# A nanobody against ribosomal protein L14e

We begin with a 112-residue nanobody, modelled against the archaeal 50S ribosomal protein L14e. Every structure and every effect on binding here comes from computation rather than experiment.

The target: MVVERGRVCTKLLGREAGNICAITERVDKNFAMVVGPNVRKRRCNITHLELHDTKLELPDEASDDDFINELTKMIQ

The starting binder: EVQLVESGGGLVQAGGSLRLSCVASGITDGSFSQAWYRQPPGNERDWVATIFGGPPFYADSVKGRFTVSRDNAKNTLYLQMNSLEPEDTATYYCWDQGRKIWGQGTLVTVSS

This is the structural model for those sequences.
């Protein structure tokens, strides 16, 4: 799986472990920004994410709320 | 209103198999448990497997040994556990992310 904007993931560690999120941007080789319905927007170590085969297809100008809305549809 | 009830745990010898079930009770209107977690004694709860759209995903420690499936008509999530090892000993929980609820857990003990 590619670490890229729109990649659907599950957080593996911490208080938000088990929750679905998506990568909004790759920060560097070790970190990505993530957001989800139960995941606060923050920098996350890529090794603490389980990458899924699914990628959200959202336009480049999509907001964090757009990502959250699409993820919410997936888990409903 | 909605509750998740795990079952199927028990004592098993290493190399054995168990099948866990997670039933969503209280009449669901479209969503139910999508993930399995486990909490080894004295440790934090760890992710095991997830299924929603598409193929299931597994933690590296269980790949090839565990299989998740879902029966939407019965609102039931399953975890088939094969080739069990002592380190698989834990309380297993199902998680419904849409409703943000955990089940009560079912204990699996694997002896050598």
């Amino acid at each position: 799986m590619v670490v890229e904007r729109g990649r659907v993931c599950t957080k593996l560690l911490g208080r938000e472990a088990g929750n679905i999120c998506a990568i909004t941007e790759r920060v560097d080789k070790n970190f990505a920004m993530v957001v989800g319905p139960n995941v606060r927007k923050r920098r996350c170590n890529i090794t603490h994410l389980e990458l899924h085969d699914t990628k959200l297809e959202l336009p480049d100008e999509a907001s964090d709320d757009d990502f959250i809305n699409e993820l919410t549809k997936m888990i409903q | 209103e909605v509750q998740l009830v795990e079952s199927g745990g028990g004592l098993v010898q290493a190399g054995g198999s168990l099948r866990l079930s997670c039933v969503a009770s209280g009449i669901t209107d479209g969503s139910f448990s999508q993930a399995w977690y486990r909490q080894p004694p004295g440790n934090e709860r760890d992710w095991v497997a997830t299924i929603f759209g598409g193929p299931p995903f597994y933690a590296d420690s269980v790949k090839g040994r565990f299989t998740v499936s879902r029966d939407n008509a019965k609102n039931t999530l399953y975890l088939q556990m094969n080739s069990l090892e002592p380190e698989d000993t834990a309380t297993y929980y199902c998680w419904d992310q849409g409703r943000k609820i955990w089940g009560q857990g079912t204990l699996v003990t694997v002896s050598s």

Numbering runs sequentially along each chain, not by an antibody scheme. In the binder's framework, Tyr37 hydrogen-bonds to the backbone of target Gly18, and Trp47 rests on target Leu12 and Glu50. In CDR2, Phe52 meets target Ile20 and Met74, and Phe57 meets target His52. In CDR3, Gln97 lies against target Asn19 and Ile20, bonding to the latter's backbone, while Lys100 hydrogen-bonds to target Asn38.

Every substitution is made in the binder, on the best design so far, which we call the incumbent.

## Trp95→Asn

Trp95, in CDR3, only grazes target Gly18 and Asn19. With asparagine in its place, the binder is predicted to bind about as before. Asn95 finds no lasting partner, but the pose shifts and binder Tyr37 bonds to target Asn19 instead of Gly18. The large ring seems dispensable in the starting design, which remains the incumbent.

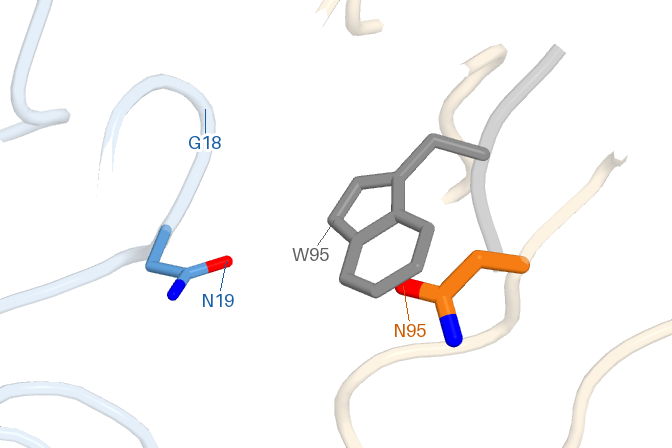
Trp95→Asn beside target Gly18 and Asn19, with the old side chain gray, the new one orange and the target blue. In every panel, a dashed line is a polar contact in that particular model; the discussion ignores those that don't recur across predictions.

## Tyr58→Lys and Gly98→Gln

Tyr58, in CDR2, brushes target Glu50, while Gly98, in CDR3, has no stable contact. Lysine and glutamine here yield a binder expected to grip far less firmly than the incumbent. No reliable pose emerges, and we cannot apportion the blame. Neither is kept.

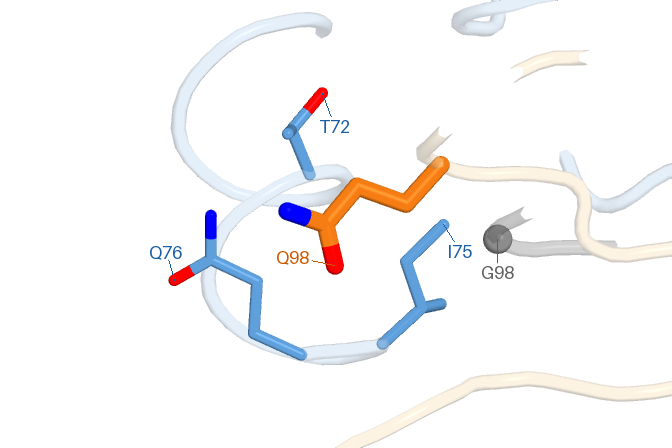
Gly98→Gln with target Thr72, Ile75 and Gln76.

## Pro55→Thr

Pro55, in CDR2, makes no sustained contact with the target. The computed verdict on threonine is improved binding. Thr55 has no partner either, but the binder resettles: Tyr37 now bonds to the backbone of target Ala17, and Trp47 leaves target Glu50 for Ala17 and Gly18. Perhaps removing proline's backbone constraint lets the binder seat itself better. This becomes the incumbent.

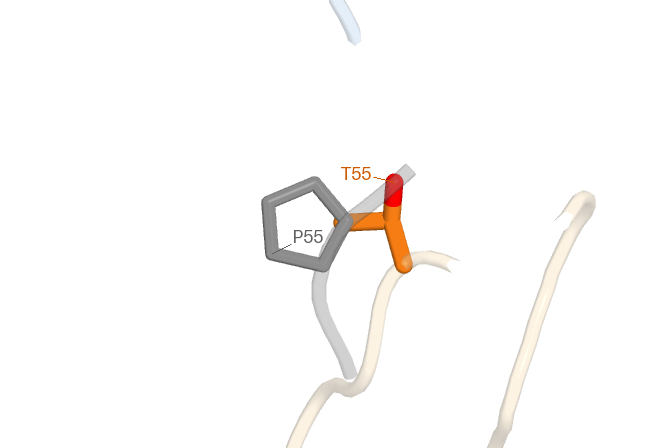
Pro55→Thr, with the old binder laid onto the new pose and no target residue near enough to draw.

## Ser33→Lys and Gln97→Leu

Ser33, in CDR1, now touches target Ile75. Gln97 contacts target Asn19, Ile20 and Ile75, with hydrogen bonds to Ile20 and Asn38. For the binder carrying both substitutions, predicted association is strongly disfavored, and we keep the incumbent. There is no trustworthy pose to inspect. Leucine cannot make glutamine's side-chain hydrogen bonds, and lysine may crowd target Ile75, so either could be responsible.

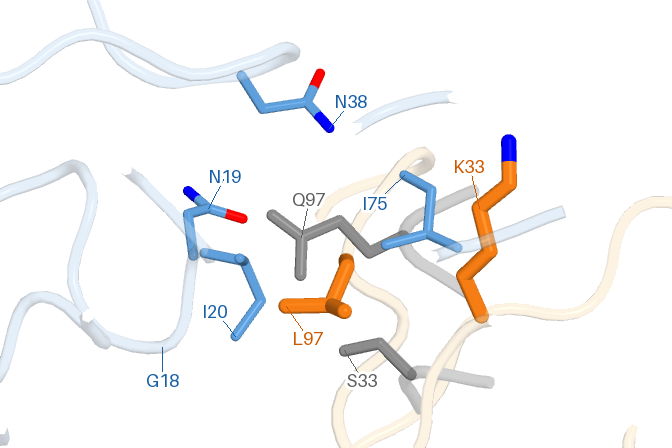
Gln97→Leu and Ser33→Lys with target Gly18, Asn19, Ile20, Asn38 and Ile75.

## Phe52→Gln and Phe57→Trp

Binder Phe52 nestles among target Val8, Ile20, His52, Met74 and Ile75, while Phe57 leans on target Glu50 and His52. The modelled effect of glutamine and tryptophan here is a large reduction in binding, with no dependable pose, so both are dropped. A polar amide probably suits that greasy patch poorly, though the bulkier tryptophan may contribute.

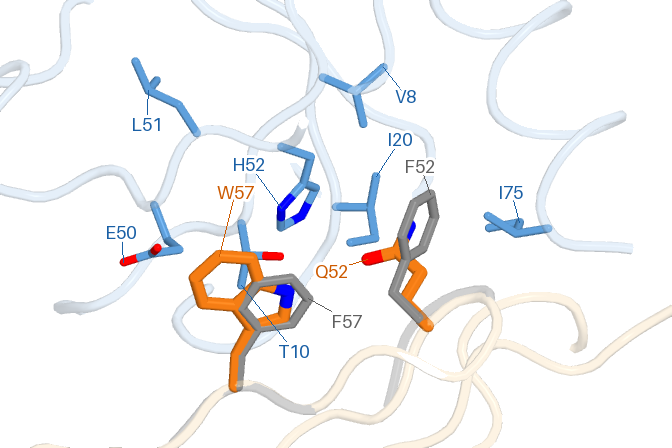
Phe52→Gln and Phe57→Trp laid onto the earlier pose, with target residues including Val8, Ile20, Glu50, His52 and Ile75.

## Gly30→Ser

Gly30, in CDR1, has no regular target partner. Once serine replaces it, the binder is expected to bind much as before. Ser30 also stays unengaged, although binder Ser31 and Phe32 gain hydrogen bonds to the backbone of target Ile75. Extra bonds need not bring a net gain, and the incumbent stands.

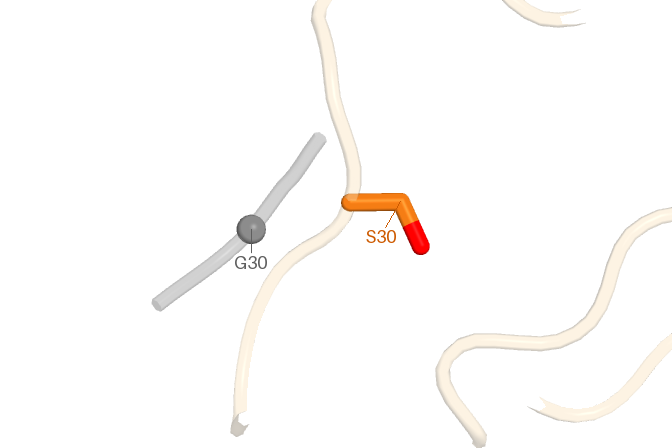
Gly30→Ser, with no target residue close enough to show.

## Trp95→Ile

In the incumbent's pose, Trp95 hydrogen-bonds to target Asn19. Isoleucine yields a binder predicted to grip less firmly. Ile95 holds no contact, and binder Gln97 lets go of target Asn19 and Ile20, bonding to the Gly18 backbone instead. Since the pose shifted, tryptophan seems to have acquired a job, both donating a bond and positioning Gln97. We keep it.

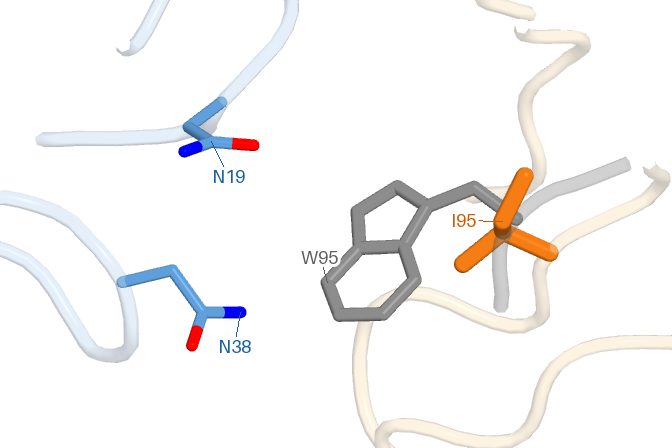
Trp95→Ile with target Asn19 and Asn38.

## Gly98→Asp

Gly98 lightly touches Ile75 and Gln76 at the target's C-terminal end. The predicted verdict on aspartate is sharply reduced binding, so it is set aside. With no convincing pose, we can only infer that a negative charge is costly beside that hydrophobic isoleucine.

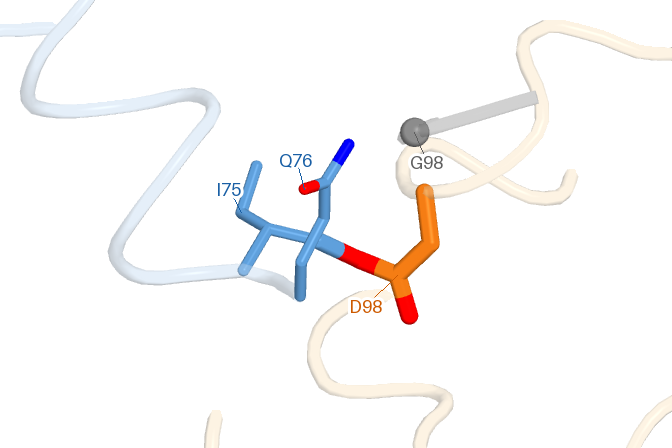
Gly98→Asp with target Ile75 and Gln76.

## Trp95→Ser

This design puts a small hydroxyl side chain where Trp95 bonds to target Asn19. Modelled association is disfavored relative to the incumbent, which stays. Ser95 makes no lasting contact, and although binder Tyr37 picks up target Asn19, Gln97 again slips off Asn19 and Ile20. Polarity alone apparently cannot replace tryptophan's reach.

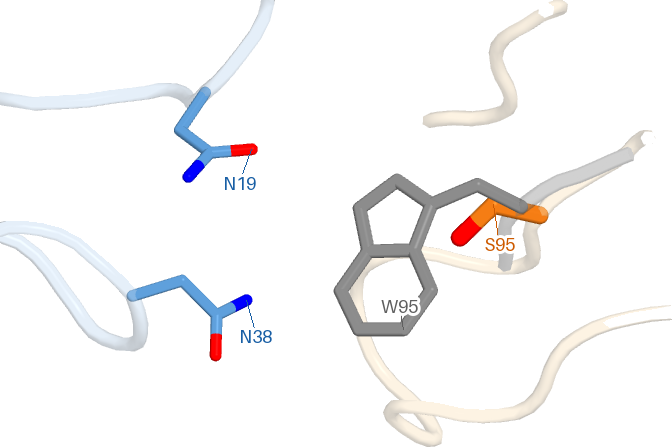
Trp95→Ser with target Asn19 and Asn38.

## Trp95→Tyr

Here another aromatic replaces Trp95, the partner of target Asn19. The computed effect on binding is a reduction. Tyr95 bonds to target Asn38 instead, and this time binder Gln97 keeps its contacts. Displacing Gln97 therefore cannot be the whole story; tryptophan's own bond or shape probably matters in this pose. Trp95 stays.

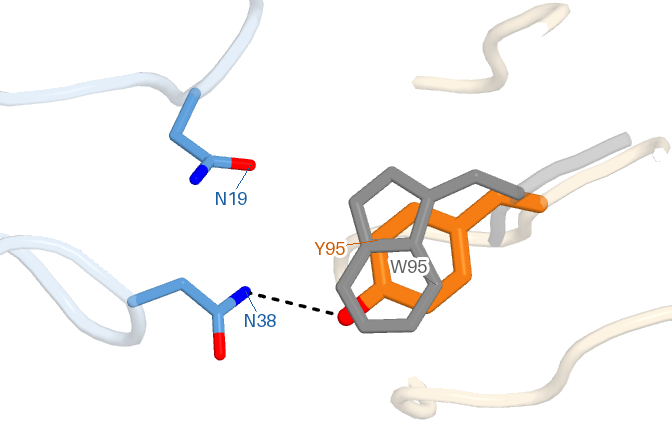
Trp95→Tyr with target Asn19 and Asn38.

## Thr50→Val and Lys100→Arg

Both residues hydrogen-bond to the target's backbone: Thr50, in CDR2, at Gly18, and Lys100 at Pro37. With valine and arginine installed, the binder is predicted to bind far more loosely. Arg100 keeps its bond and adds one to target Asn38, whereas Val50 merely skims target Thr10 and Gly18. The lost hydroxyl is the likelier cause, though the pairing prevents certainty. Neither goes forward.

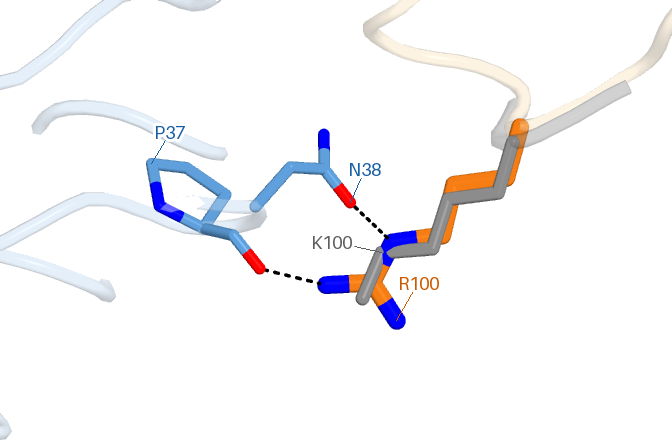
Lys100→Arg with target Pro37 and Asn38.

## Gly98→Phe

We return to Gly98 and its faint contact with target Ile75 and Gln76. Phenylalanine yields a binder expected to grip far more firmly. The ring lies against target Thr72, Ile75 and Gln76. Elsewhere, binder Phe57 reaches target Thr10, and Gln97 and Lys100 add contacts with target Asn38. A nonpolar ring plausibly covers the end of this helix without aspartate's cost of burying a charge. This is our new incumbent.

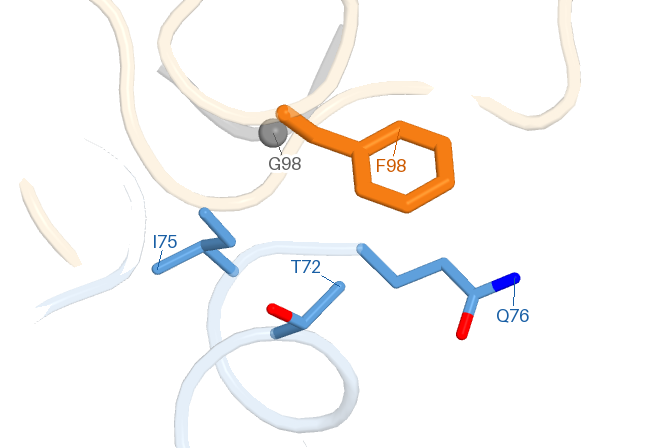
Gly98→Phe with target Thr72, Ile75 and Gln76.

## Gln34→Gly

Gln34, in CDR1, has no persistent target contact. For the binder carrying glycine, computed association is disfavored. Despite some new contacts, binder Phe32 comes off target Ile75, Phe52 leaves target His52, and Gln97 loses its backbone bond to target Asn38. Gln34 may support the binding surface from behind, and it is retained.

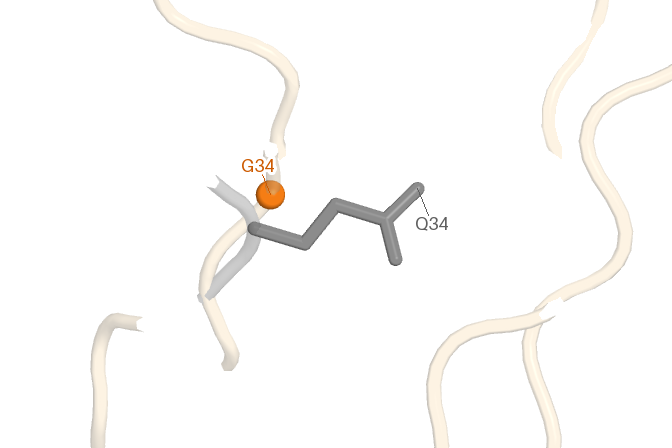
Gln34→Gly, with no target residue within drawing range.

## Phe57→Leu

Phe57 now rests on target Thr10, Glu50 and His52. The predicted effect of leucine is roughly neutral. Leu57 keeps target Thr10 and Glu50 but not His52, and binder Phe52 loses target Ile75. An aromatic ring appears optional at 57. The incumbent is unchanged.

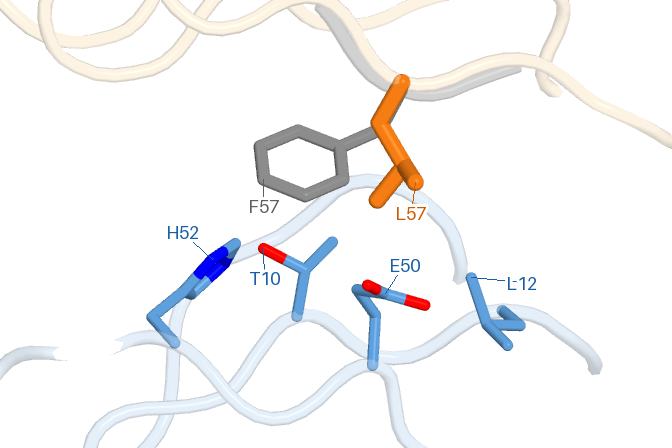
Phe57→Leu with target Thr10, Leu12, Glu50 and His52.

## Gly53→Leu and Phe57→Val

Gly53, in CDR2, has no settled contact, while Phe57 meets target Thr10, Glu50 and His52. Once leucine and valine are in place, the binder is predicted to bind more tightly. Leu53 reaches target Met74, Val57 retains target Thr10 and Glu50, and binder Phe52 picks up target Val8. Wider hydrophobic coverage is a plausible reason, although neither substitution is tested alone. Both join the incumbent.

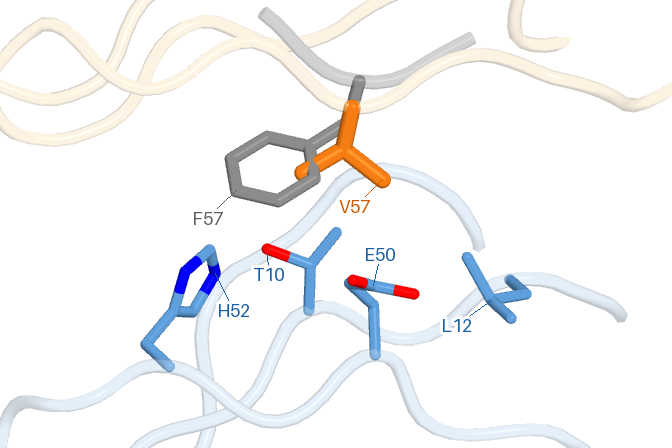
Phe57→Val with target Thr10, Leu12, Glu50 and His52.

## Phe32→Asn

Phe32, in CDR1, lies against target Ile75 and Gln76 and shares a backbone-to-backbone hydrogen bond with Ile75. The modelled verdict on asparagine is essentially unchanged binding. Asn32 preserves those contacts and adds bonds to the backbone of target Met74 and Gln76, which may only repay the cost of shedding water. Phe32 stays.

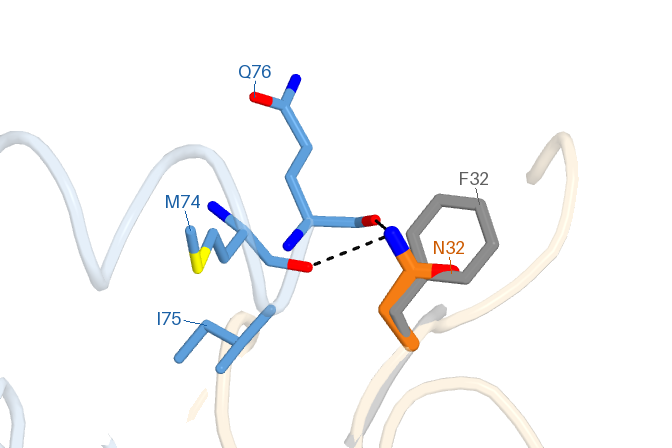
Phe32→Asn with target Met74, Ile75 and Gln76.

## The resulting design

The best design combines Gly53→Leu, Pro55→Thr, Phe57→Val and Gly98→Phe. Its interface is confidently modelled, and it is predicted to bind far better than the start.

Its sequence: EVQLVESGGGLVQAGGSLRLSCVASGITDGSFSQAWYRQPPGNERDWVATIFLGTPVYADSVKGRFTVSRDNAKNTLYLQMNSLEPEDTATYYCWDQFRKIWGQGTLVTVSS

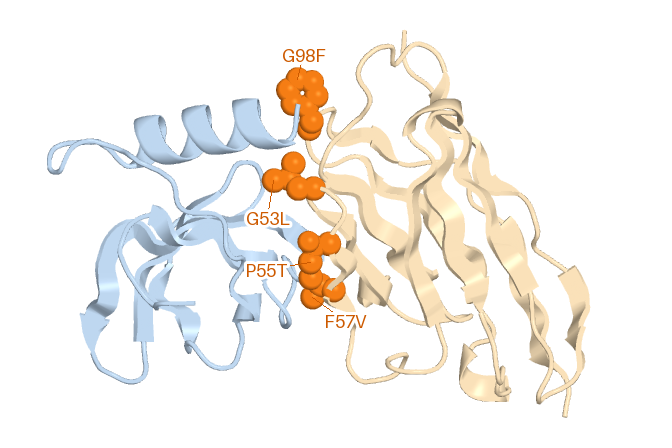
The final complex, with the target pale blue, the binder pale orange and side chains that differ from the start as orange spheres.

So what does this target want? The predictions favor hydrophobic cover around its C-terminal helix: binder Phe98 on target Thr72, Ile75 and Gln76, Phe52 in the patch around target Ile20 and Met74, and probably Leu53 alongside. Binder Trp47 covers target Leu12, Ala17 and Gly18, a smaller aliphatic side chain suffices at binder position 57, and position 32 accepts phenylalanine or asparagine.

They also favor well-placed hydrogen bonds, from binder Trp95 to target Asn19 and, less certainly, from Thr50 and Gln97 to the target's backbone. Binder Tyr37 and Lys100 extend that network. Away from direct contact, they prefer threonine to proline at 55 and glutamine to glycine at 34.

They argue against aspartate at 98, replacing Trp95 in this pose, and the paired substitutions that make Phe52 polar, strip the polar groups from Thr50 or Gln97, or combine Lys58 with Gln98.